Reading a Binder Interface on Nitrite Reductase

The target is the NO-forming nitrite reductase from Verrucomicrobiaceae, possibly one domain of the full protein.

Target sequence: MKKLVTHLLAAACVLPLSSLVHADDSASISRGQAVYMQVCFACHQPTGMGLPPMFPALASSDWVNAKKPDRIIRMVLHGFTGPITINGKPFTSPAPLMPAQGNALNDAQIADVLTYVRNSFGNKADAVTPDQVKAIREAEKARTAMWTEAEITKIPTE

Starting binder sequence: DEERRERKRREYREIFKFFYRQTLKQYRQYKKENNDDDDDDDDKVIKNIERQMKLVYKAMLKQ

Everything here, the structures as well as the better-or-worse outcomes, comes from a structure prediction model's scoring of each variant's interface with the target, and nothing has been measured in a laboratory.

What should we expect when the starting binder takes Y27W/N48D/Q63A, which touches helix 1, helix 2 and the loop at the chain's end? This design comes out behind in the prediction, so the starting binder remains the parent. In the parent, binder Tyr27 packs against target Phe41, Asn48 lies lightly against Gln38, and Gln63 hydrogen-bonds to Thr81. The model finds no reliable placement for the three new side chains. Alanine's side chain cannot hydrogen-bond, so losing the Thr81 contact may contribute, but the three substitutions cannot be separated.

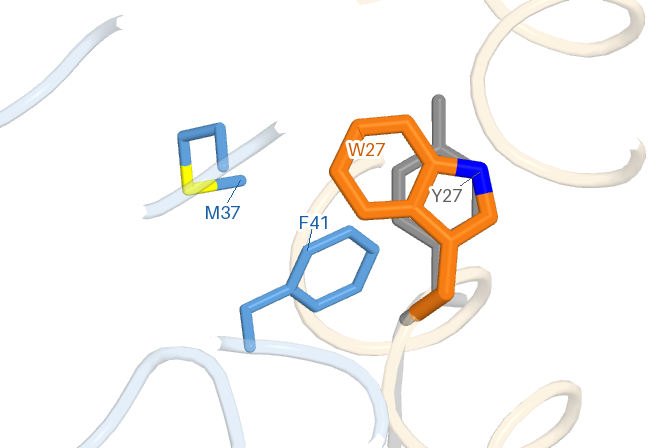
Close-up of Y27W near target residues Met37 and Phe41, with the old side chain in gray, the new one in orange and the target's residues in blue. These views use one predicted model apiece and draw its polar contacts as dashes; the discussion ignores those that don't recur across predictions.

Does V45I, which adds one carbon to a helix 2 side chain, change anything? Predicted binding is essentially unchanged, and the parent keeps Val45. That valine only grazes target Phe41, whereas the isoleucine packs against it. A larger oily side chain beside an aromatic ring is reasonable chemistry, yet the added contact brings no computed gain, and the contacts alone do not say why.

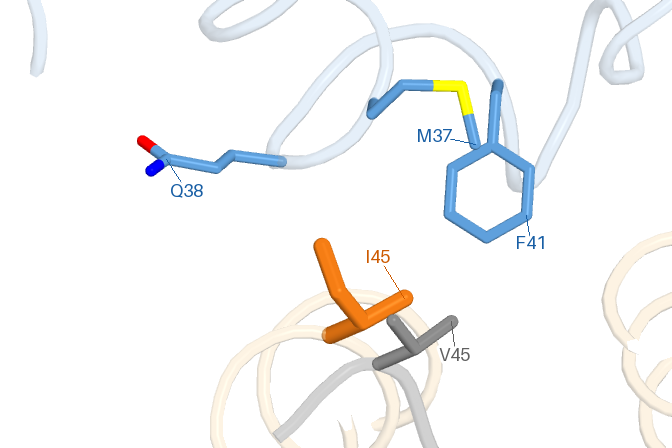
Close-up of V45I with target residues Met37, Gln38 and Phe41.

Asn48 is also on helix 2. How does the design fare with N48F, a large aromatic ring in place of a small polar side chain? It underperforms in silico, and Asn48 stays. In the parent this residue makes only slight contact with target Gln38, and the phenylalanine has no dependable modelled position from which to read new contacts. The likely difficulty is the size of the ring, which may be more than this spot accommodates.

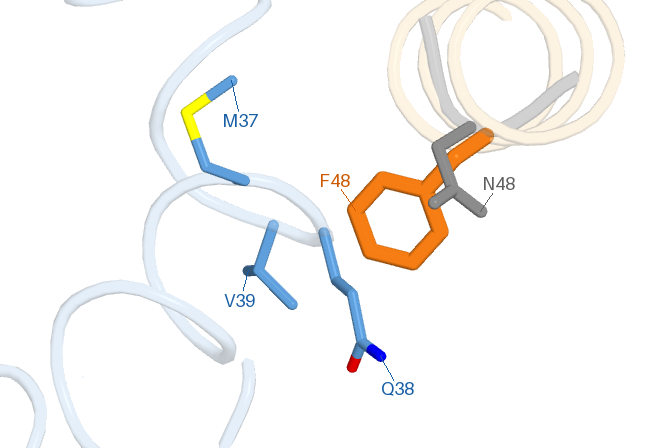
Close-up of N48F, laid onto the earlier design's pose, with target residues Met37, Gln38 and Val39.

Next comes Q52T, again on helix 2. Can a shorter polar side chain stand in for glutamine? The substitution is computed to be unfavorable, so the parent is not altered. Gln52 packs on target Ala42 and hydrogen-bonds to Gln101, while Thr52 cannot be placed with confidence. Threonine can still form hydrogen bonds, but it is shorter, and a probable reason for the result is that it cannot reach as far across the interface.

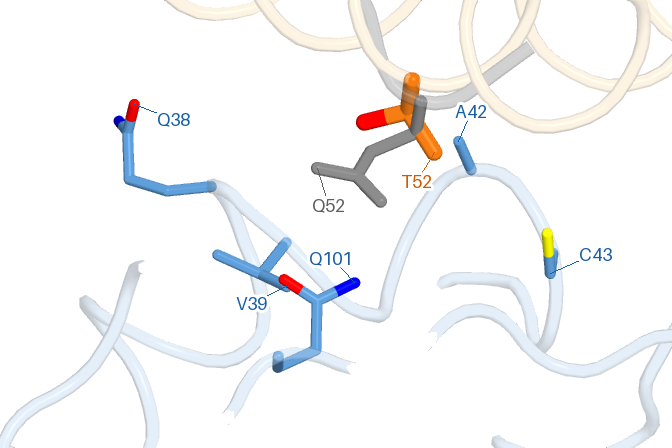
Close-up of Q52T with target residues Gln38, Val39, Ala42, Cys43 and Gln101.

What if F19A strips a large aromatic side chain from helix 1? This design outperforms the parent in silico and becomes the new parent, carrying Ala19 forward. Phe19 had packed on target Leu51, Met54 and Phe55, and Ala19 only brushes the same three. Meanwhile binder Met53 now packs on Phe55, and Met60 gains contact with Pro96. Perhaps the smaller residue lets these neighbors settle better, though that is an inference, and the lost contacts by themselves would have suggested the opposite result.

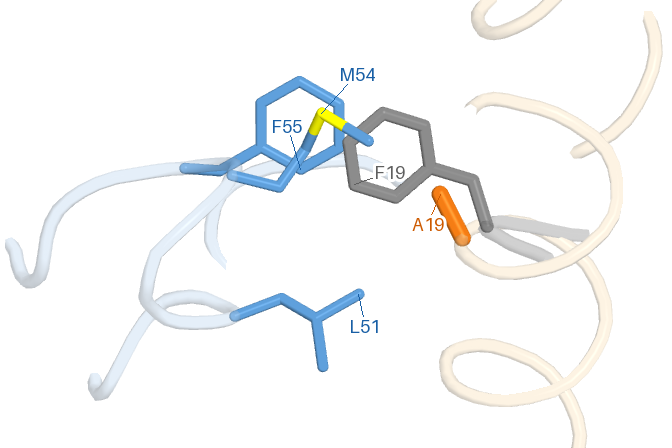
Close-up of F19A with target residues Leu51, Met54 and Phe55.

Now consider I15N/Y27V/Q52M, two substitutions on helix 1 and one on helix 2. Where does the design land? It falls far behind in the prediction, and none of the three is kept. In the parent, Ile15 packs on target Met54 and Pro94, Tyr27 on Phe41, and Gln52 on Val39 and Ala42 while hydrogen-bonding to Gln101. All three replacements lack a trustworthy pose. Putting a polar asparagine where an oily isoleucine met oily residues is a plausible cost, but this design cannot show which change matters most.

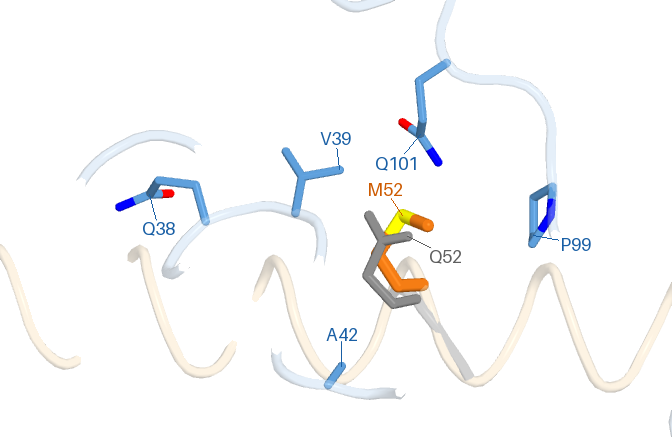
Close-up of Q52M with target residues Gln38, Val39, Ala42, Pro99 and Gln101.

Would gentler changes be tolerated, as in I15V/N48Q/L55T? Predicted binding is weaker, and the parent stands. Val15 merely skims target Met54 and Pro94, where Ile15 packed on them. Gln48 packs on Gln38, an improvement on Asn48's light touch, and Thr55 still packs on Pro99 as Leu55 did. Elsewhere, the side chain of binder Gln52 gives up its hydrogen bond to Gln101 for bonds to the backbone of Gln38 and Ala42, and Met53 packs on Ala42. The smaller oily surface at position 15 may be part of the loss, but the three changes arrive together.

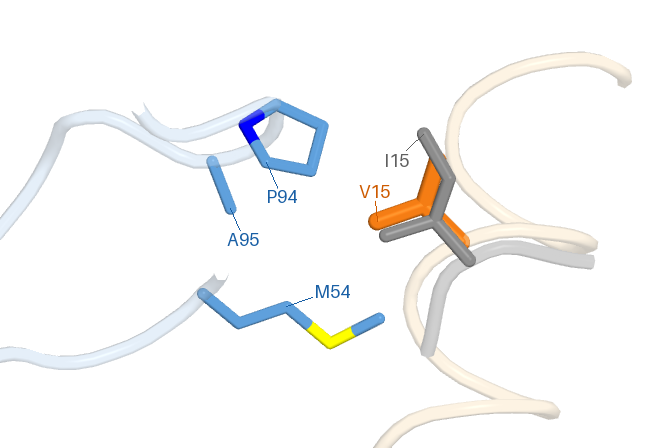
Close-up of I15V with target residues Met54, Pro94 and Ala95.

Can position 52 accept a positive charge, through Q52R? Here the substitution is expected to reduce affinity, so Gln52 remains. The contacts do not reveal why. Arg52 still packs on target Val39 and Ala42 and still hydrogen-bonds to Gln101, and the neighboring binder Asn48 even gains a hydrogen bond to the backbone of Gln38. A contact list that looks as good or better can accompany a poorer prediction.

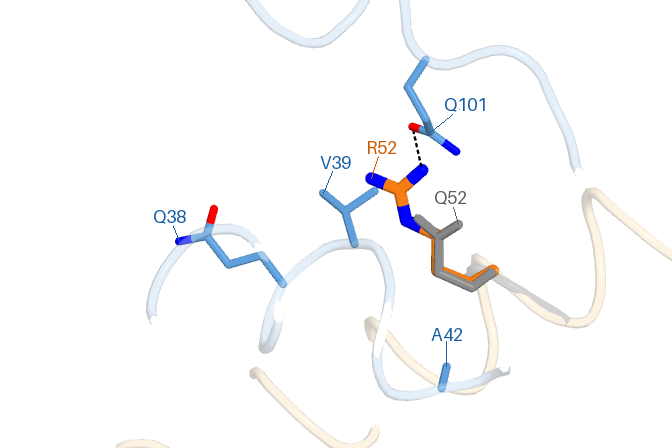
Close-up of Q52R with target residues Gln38, Val39, Ala42 and Gln101.

Suppose the same residue becomes oily instead, with Q52M alone. Does the design suffer? It comes out level with the parent, which is left as it is. Met52 keeps its packing on target Ala42 but loses both the packing on Val39 and the hydrogen bond to Gln101. Methionine is about as long as glutamine, and its oily surface against Ala42 may offset the lost polar contact.

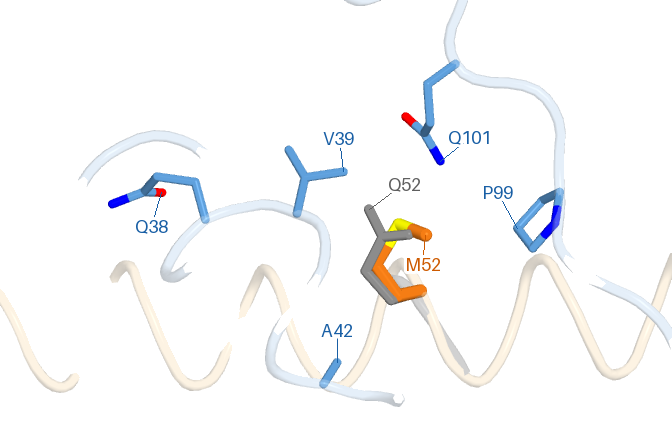
Close-up of Q52M with target residues Gln38, Val39, Ala42, Pro99 and Gln101.

Further along helix 2, what does M60Y do? The design comes out behind in the prediction, and Met60 is retained. That methionine packs on target Ala95, Pro96 and Leu97, a run of oily residues. The tyrosine has no clear modelled placement there. A bulky, rigid ring is probably harder to fit against this stretch than a flexible methionine.

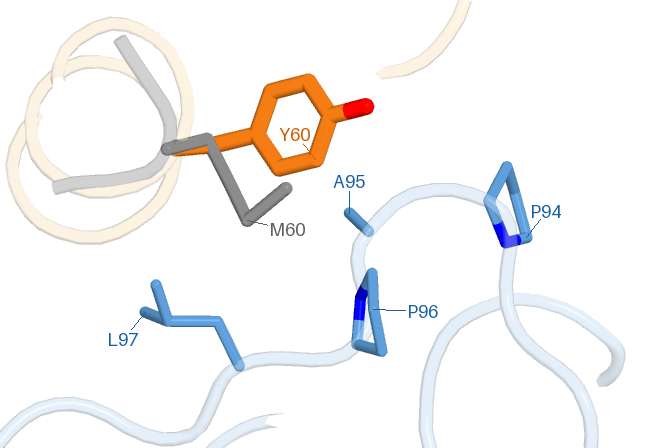
Close-up of M60Y with target residues Pro94, Ala95, Pro96 and Leu97.

How much depends on Met53, if M53V shortens it? Very little, since predicted binding matches the parent's, and Met53 stays in place. It packs on target Phe55, while Val53 makes only passing contact with Ala42. Other binder residues rearrange: Phe16 now packs on Phe55, and the side chain of Gln52 exchanges its bond to Gln101 for hydrogen bonds to the backbone of Met37 and Gln38. These new contacts may make up for the smaller side chain.

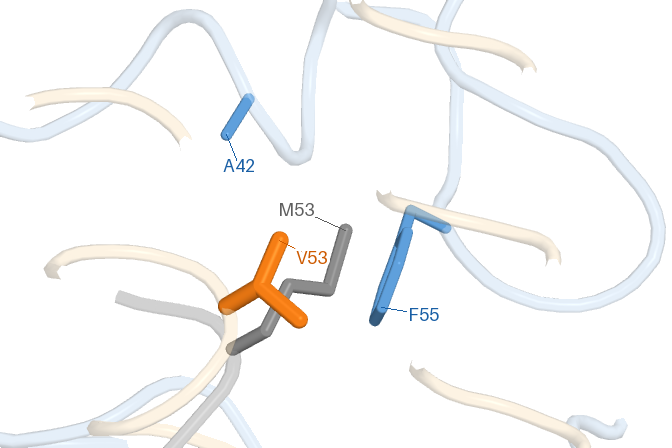
Close-up of M53V with target residues Ala42 and Phe55.

What follows from Y30E/I49M/Q52V, one substitution on helix 1 and two on helix 2? The design is computed to be strongly unfavorable, and the parent carries on without them. Before the change, Tyr30 packs on target Pro46, Ile49 on Phe41 and Ala42, and Gln52 on Val39 and Ala42 with a hydrogen bond to Gln101. Afterward, no position is predicted well enough to interpret. Replacing an aromatic ring beside proline with a negatively charged glutamate is a likely contributor, though the blame cannot be divided.

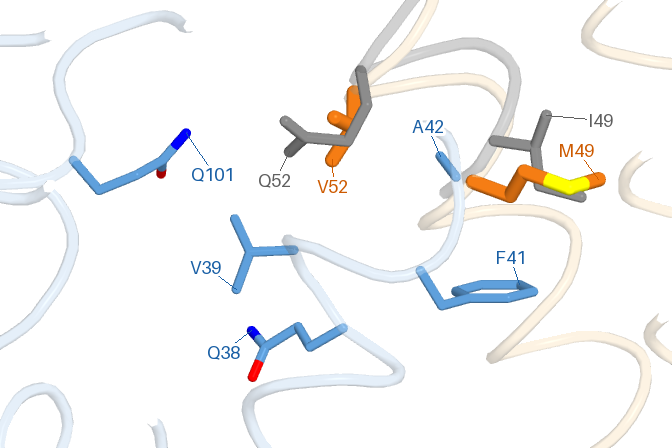
Close-up of Q52V and I49M with target residues Gln38, Val39, Phe41, Ala42 and Gln101.

And Y12E/Y30F/N48L, which keeps an aromatic ring at position 30? Predicted binding is much weaker, and all three are dropped. In the parent, Tyr12 sits lightly against target Pro94, Tyr30 packs on Pro46, and Asn48 just meets Gln38. The new side chains have no settled positions in the model. Glutamate brings a negative charge to a spot beside an oily proline, which may hurt, but nothing here isolates it from the other two changes.

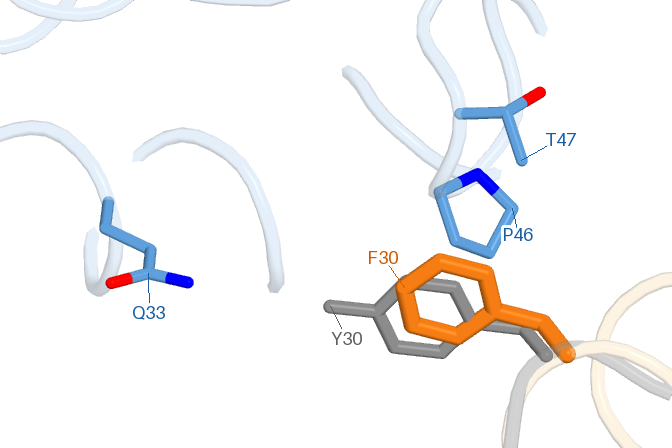
Close-up of Y30F, laid onto the earlier design's pose, with target residues Gln33, Pro46 and Thr47.

Thr23 is a small residue on helix 1. What does T23Y, a much larger one, do to the design? It underperforms in silico, so the threonine stays. Thr23 packs on target Ala42, and its side chain hydrogen-bonds to that residue's backbone and to Gln45. Tyr23 could in principle form hydrogen bonds too, but it has no reliable pose. Its bulk is the probable obstacle where a small side chain had been making close contacts.

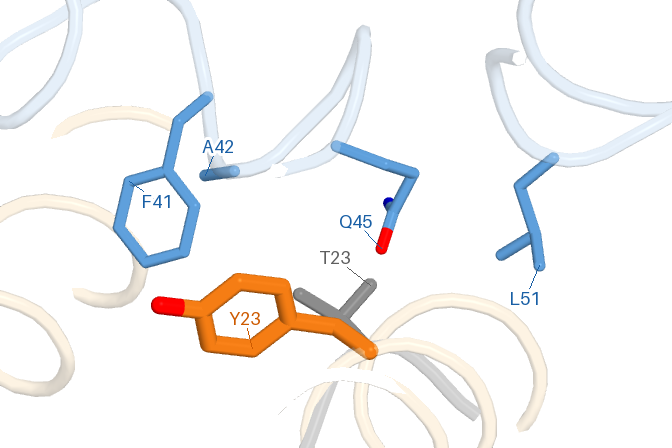
Close-up of T23Y, laid onto the earlier design's pose, with target residues Phe41, Ala42, Gln45 and Leu51.

One turn or so along the same helix, does Q26N matter, given that it keeps the amide and removes one carbon? Predicted binding is stronger, and the design becomes the new parent, now with both Ala19 and Asn26. Gln26 had packed on target Gln45, whereas Asn26 hydrogen-bonds to it. A polar side chain meeting a polar partner through a hydrogen bond is a plausible source of the gain.

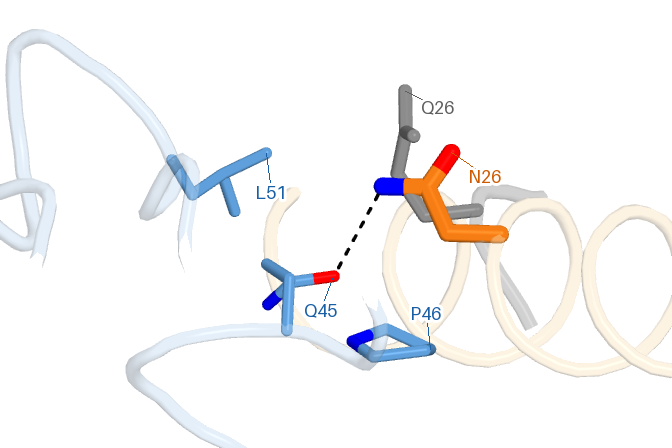
Close-up of Q26N with target residues Gln45, Pro46 and Leu51.

With Asn26 in place, what does Q52R do on this parent? The prediction shows no real difference, and Gln52 is kept. Arg52 still packs on target Val39 and Ala42, but trades the hydrogen bond to Gln101 for one to the backbone of Gln38. Binder Asn48 also bonds to the Gln38 backbone, and Gln63 packs on Leu97, while Leu55 loses its packing on Pro99. Gains and losses may roughly cancel.

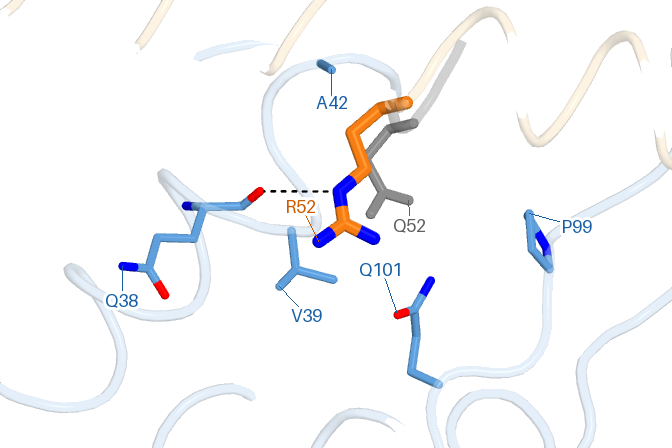
Close-up of Q52R with target residues Gln38, Val39, Ala42, Pro99 and Gln101.

Does the same arginine behave differently in company, as N48I/Q52R/M60L? This design comes out ahead in the prediction, and all three substitutions pass into the new parent. Ile48 packs on target Gln38, which Asn48 barely met. Arg52 packs on Ala42 and hydrogen-bonds to Gln101 and to the backbone of Val39. Leu60 keeps the contacts with Ala95 and Leu97 but not Pro96, and binder Gln63 packs on Leu97. In exchange, Thr23 loses its bond to the Ala42 backbone and Tyr27 its packing on Phe41. Because Q52R alone was neutral on this parent, the gain probably needs N48I, M60L or the combination.

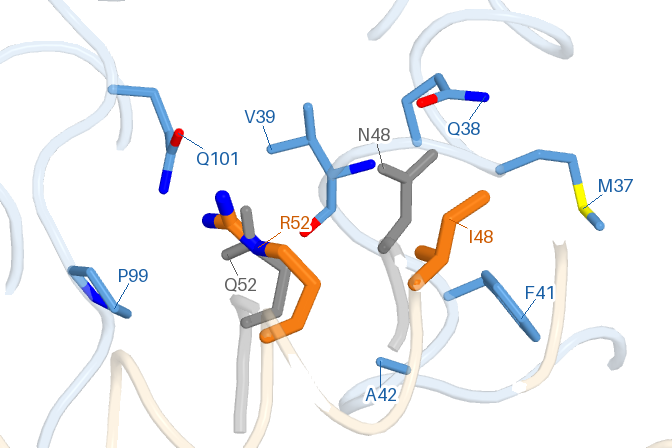
Close-up of Q52R and N48I with target residues Met37, Gln38, Val39, Phe41, Ala42, Pro99 and Gln101.

Is the charge at position 52 needed now, or will R52M serve as well? The two come out about even, and the parent keeps Arg52. Met52 gives up the hydrogen bonds to target Gln101 and the Val39 backbone, but packs on both Val39 and Ala42. Nearby, binder Ile48 packs on Phe41 and Val56 on Leu97. Added oily contact may compensate for the lost polar ones.

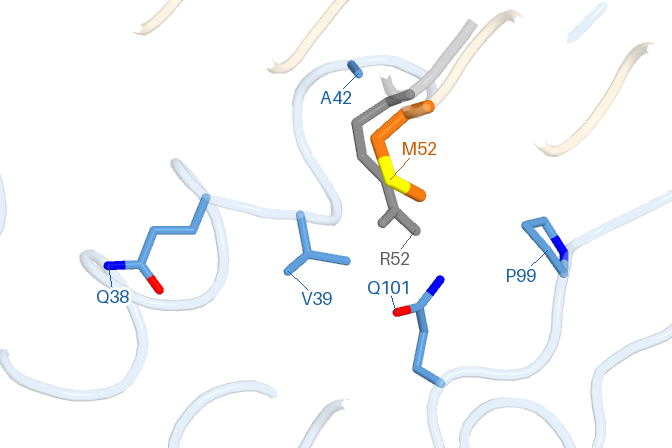
Close-up of R52M with target residues Gln38, Val39, Ala42, Pro99 and Gln101.

The best design overall is therefore the parent with Arg52, which differs from the starting binder by F19A/Q26N/N48I/Q52R/M60L and is predicted to bind far better than it.

Final binder sequence: DEERRERKRREYREIFKFAYRQTLKNYRQYKKENNDDDDDDDDKVIKIIERRMKLVYKALLKQ

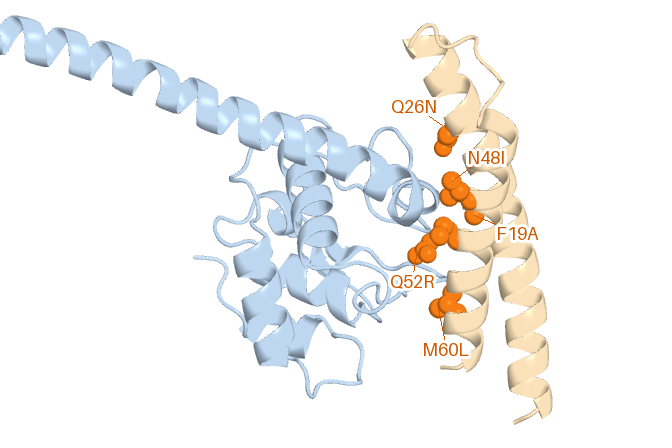
The whole final complex, with the target in pale blue, the binder in pale orange and the side chains that differ from the start as orange spheres.

What does this target want from a binder? The predictions favor two helices that set mostly oily side chains against its oily surface, with a few polar contacts among them. On helix 1, Ile15 meets target Met54 and Pro94, and both designs that changed it lost ground, though always alongside other substitutions. Position 19 favors small alanine over phenylalanine. Position 23 suits a small side chain that can hydrogen-bond to Gln45, and tyrosine fares worse there. Position 26 favors asparagine, which bonds to the same glutamine. An aromatic residue at position 30 packs on Pro46 and Thr47, and the designs that altered it did badly, again in company.

On helix 2, position 52 calls for length more than for one particular chemistry: glutamine, methionine and arginine can come out level, depending on the parent, while the shorter threonine falls behind. Position 48 does poorly with phenylalanine, and isoleucine appears in a winning trio, although leucine sits in a losing one. Position 60, beside Ala95 and Leu97, suits methionine or leucine better than tyrosine. Positions 45 and 53 tolerate a modest change in size. What to avoid, on this evidence, is bulky rings at positions 23, 48 and 60, a short side chain at 52, and, more tentatively, charged or polar replacements where oily residues meet. Counting contacts is not enough, since a design can gain them without any predicted benefit, or lose them and still come out ahead.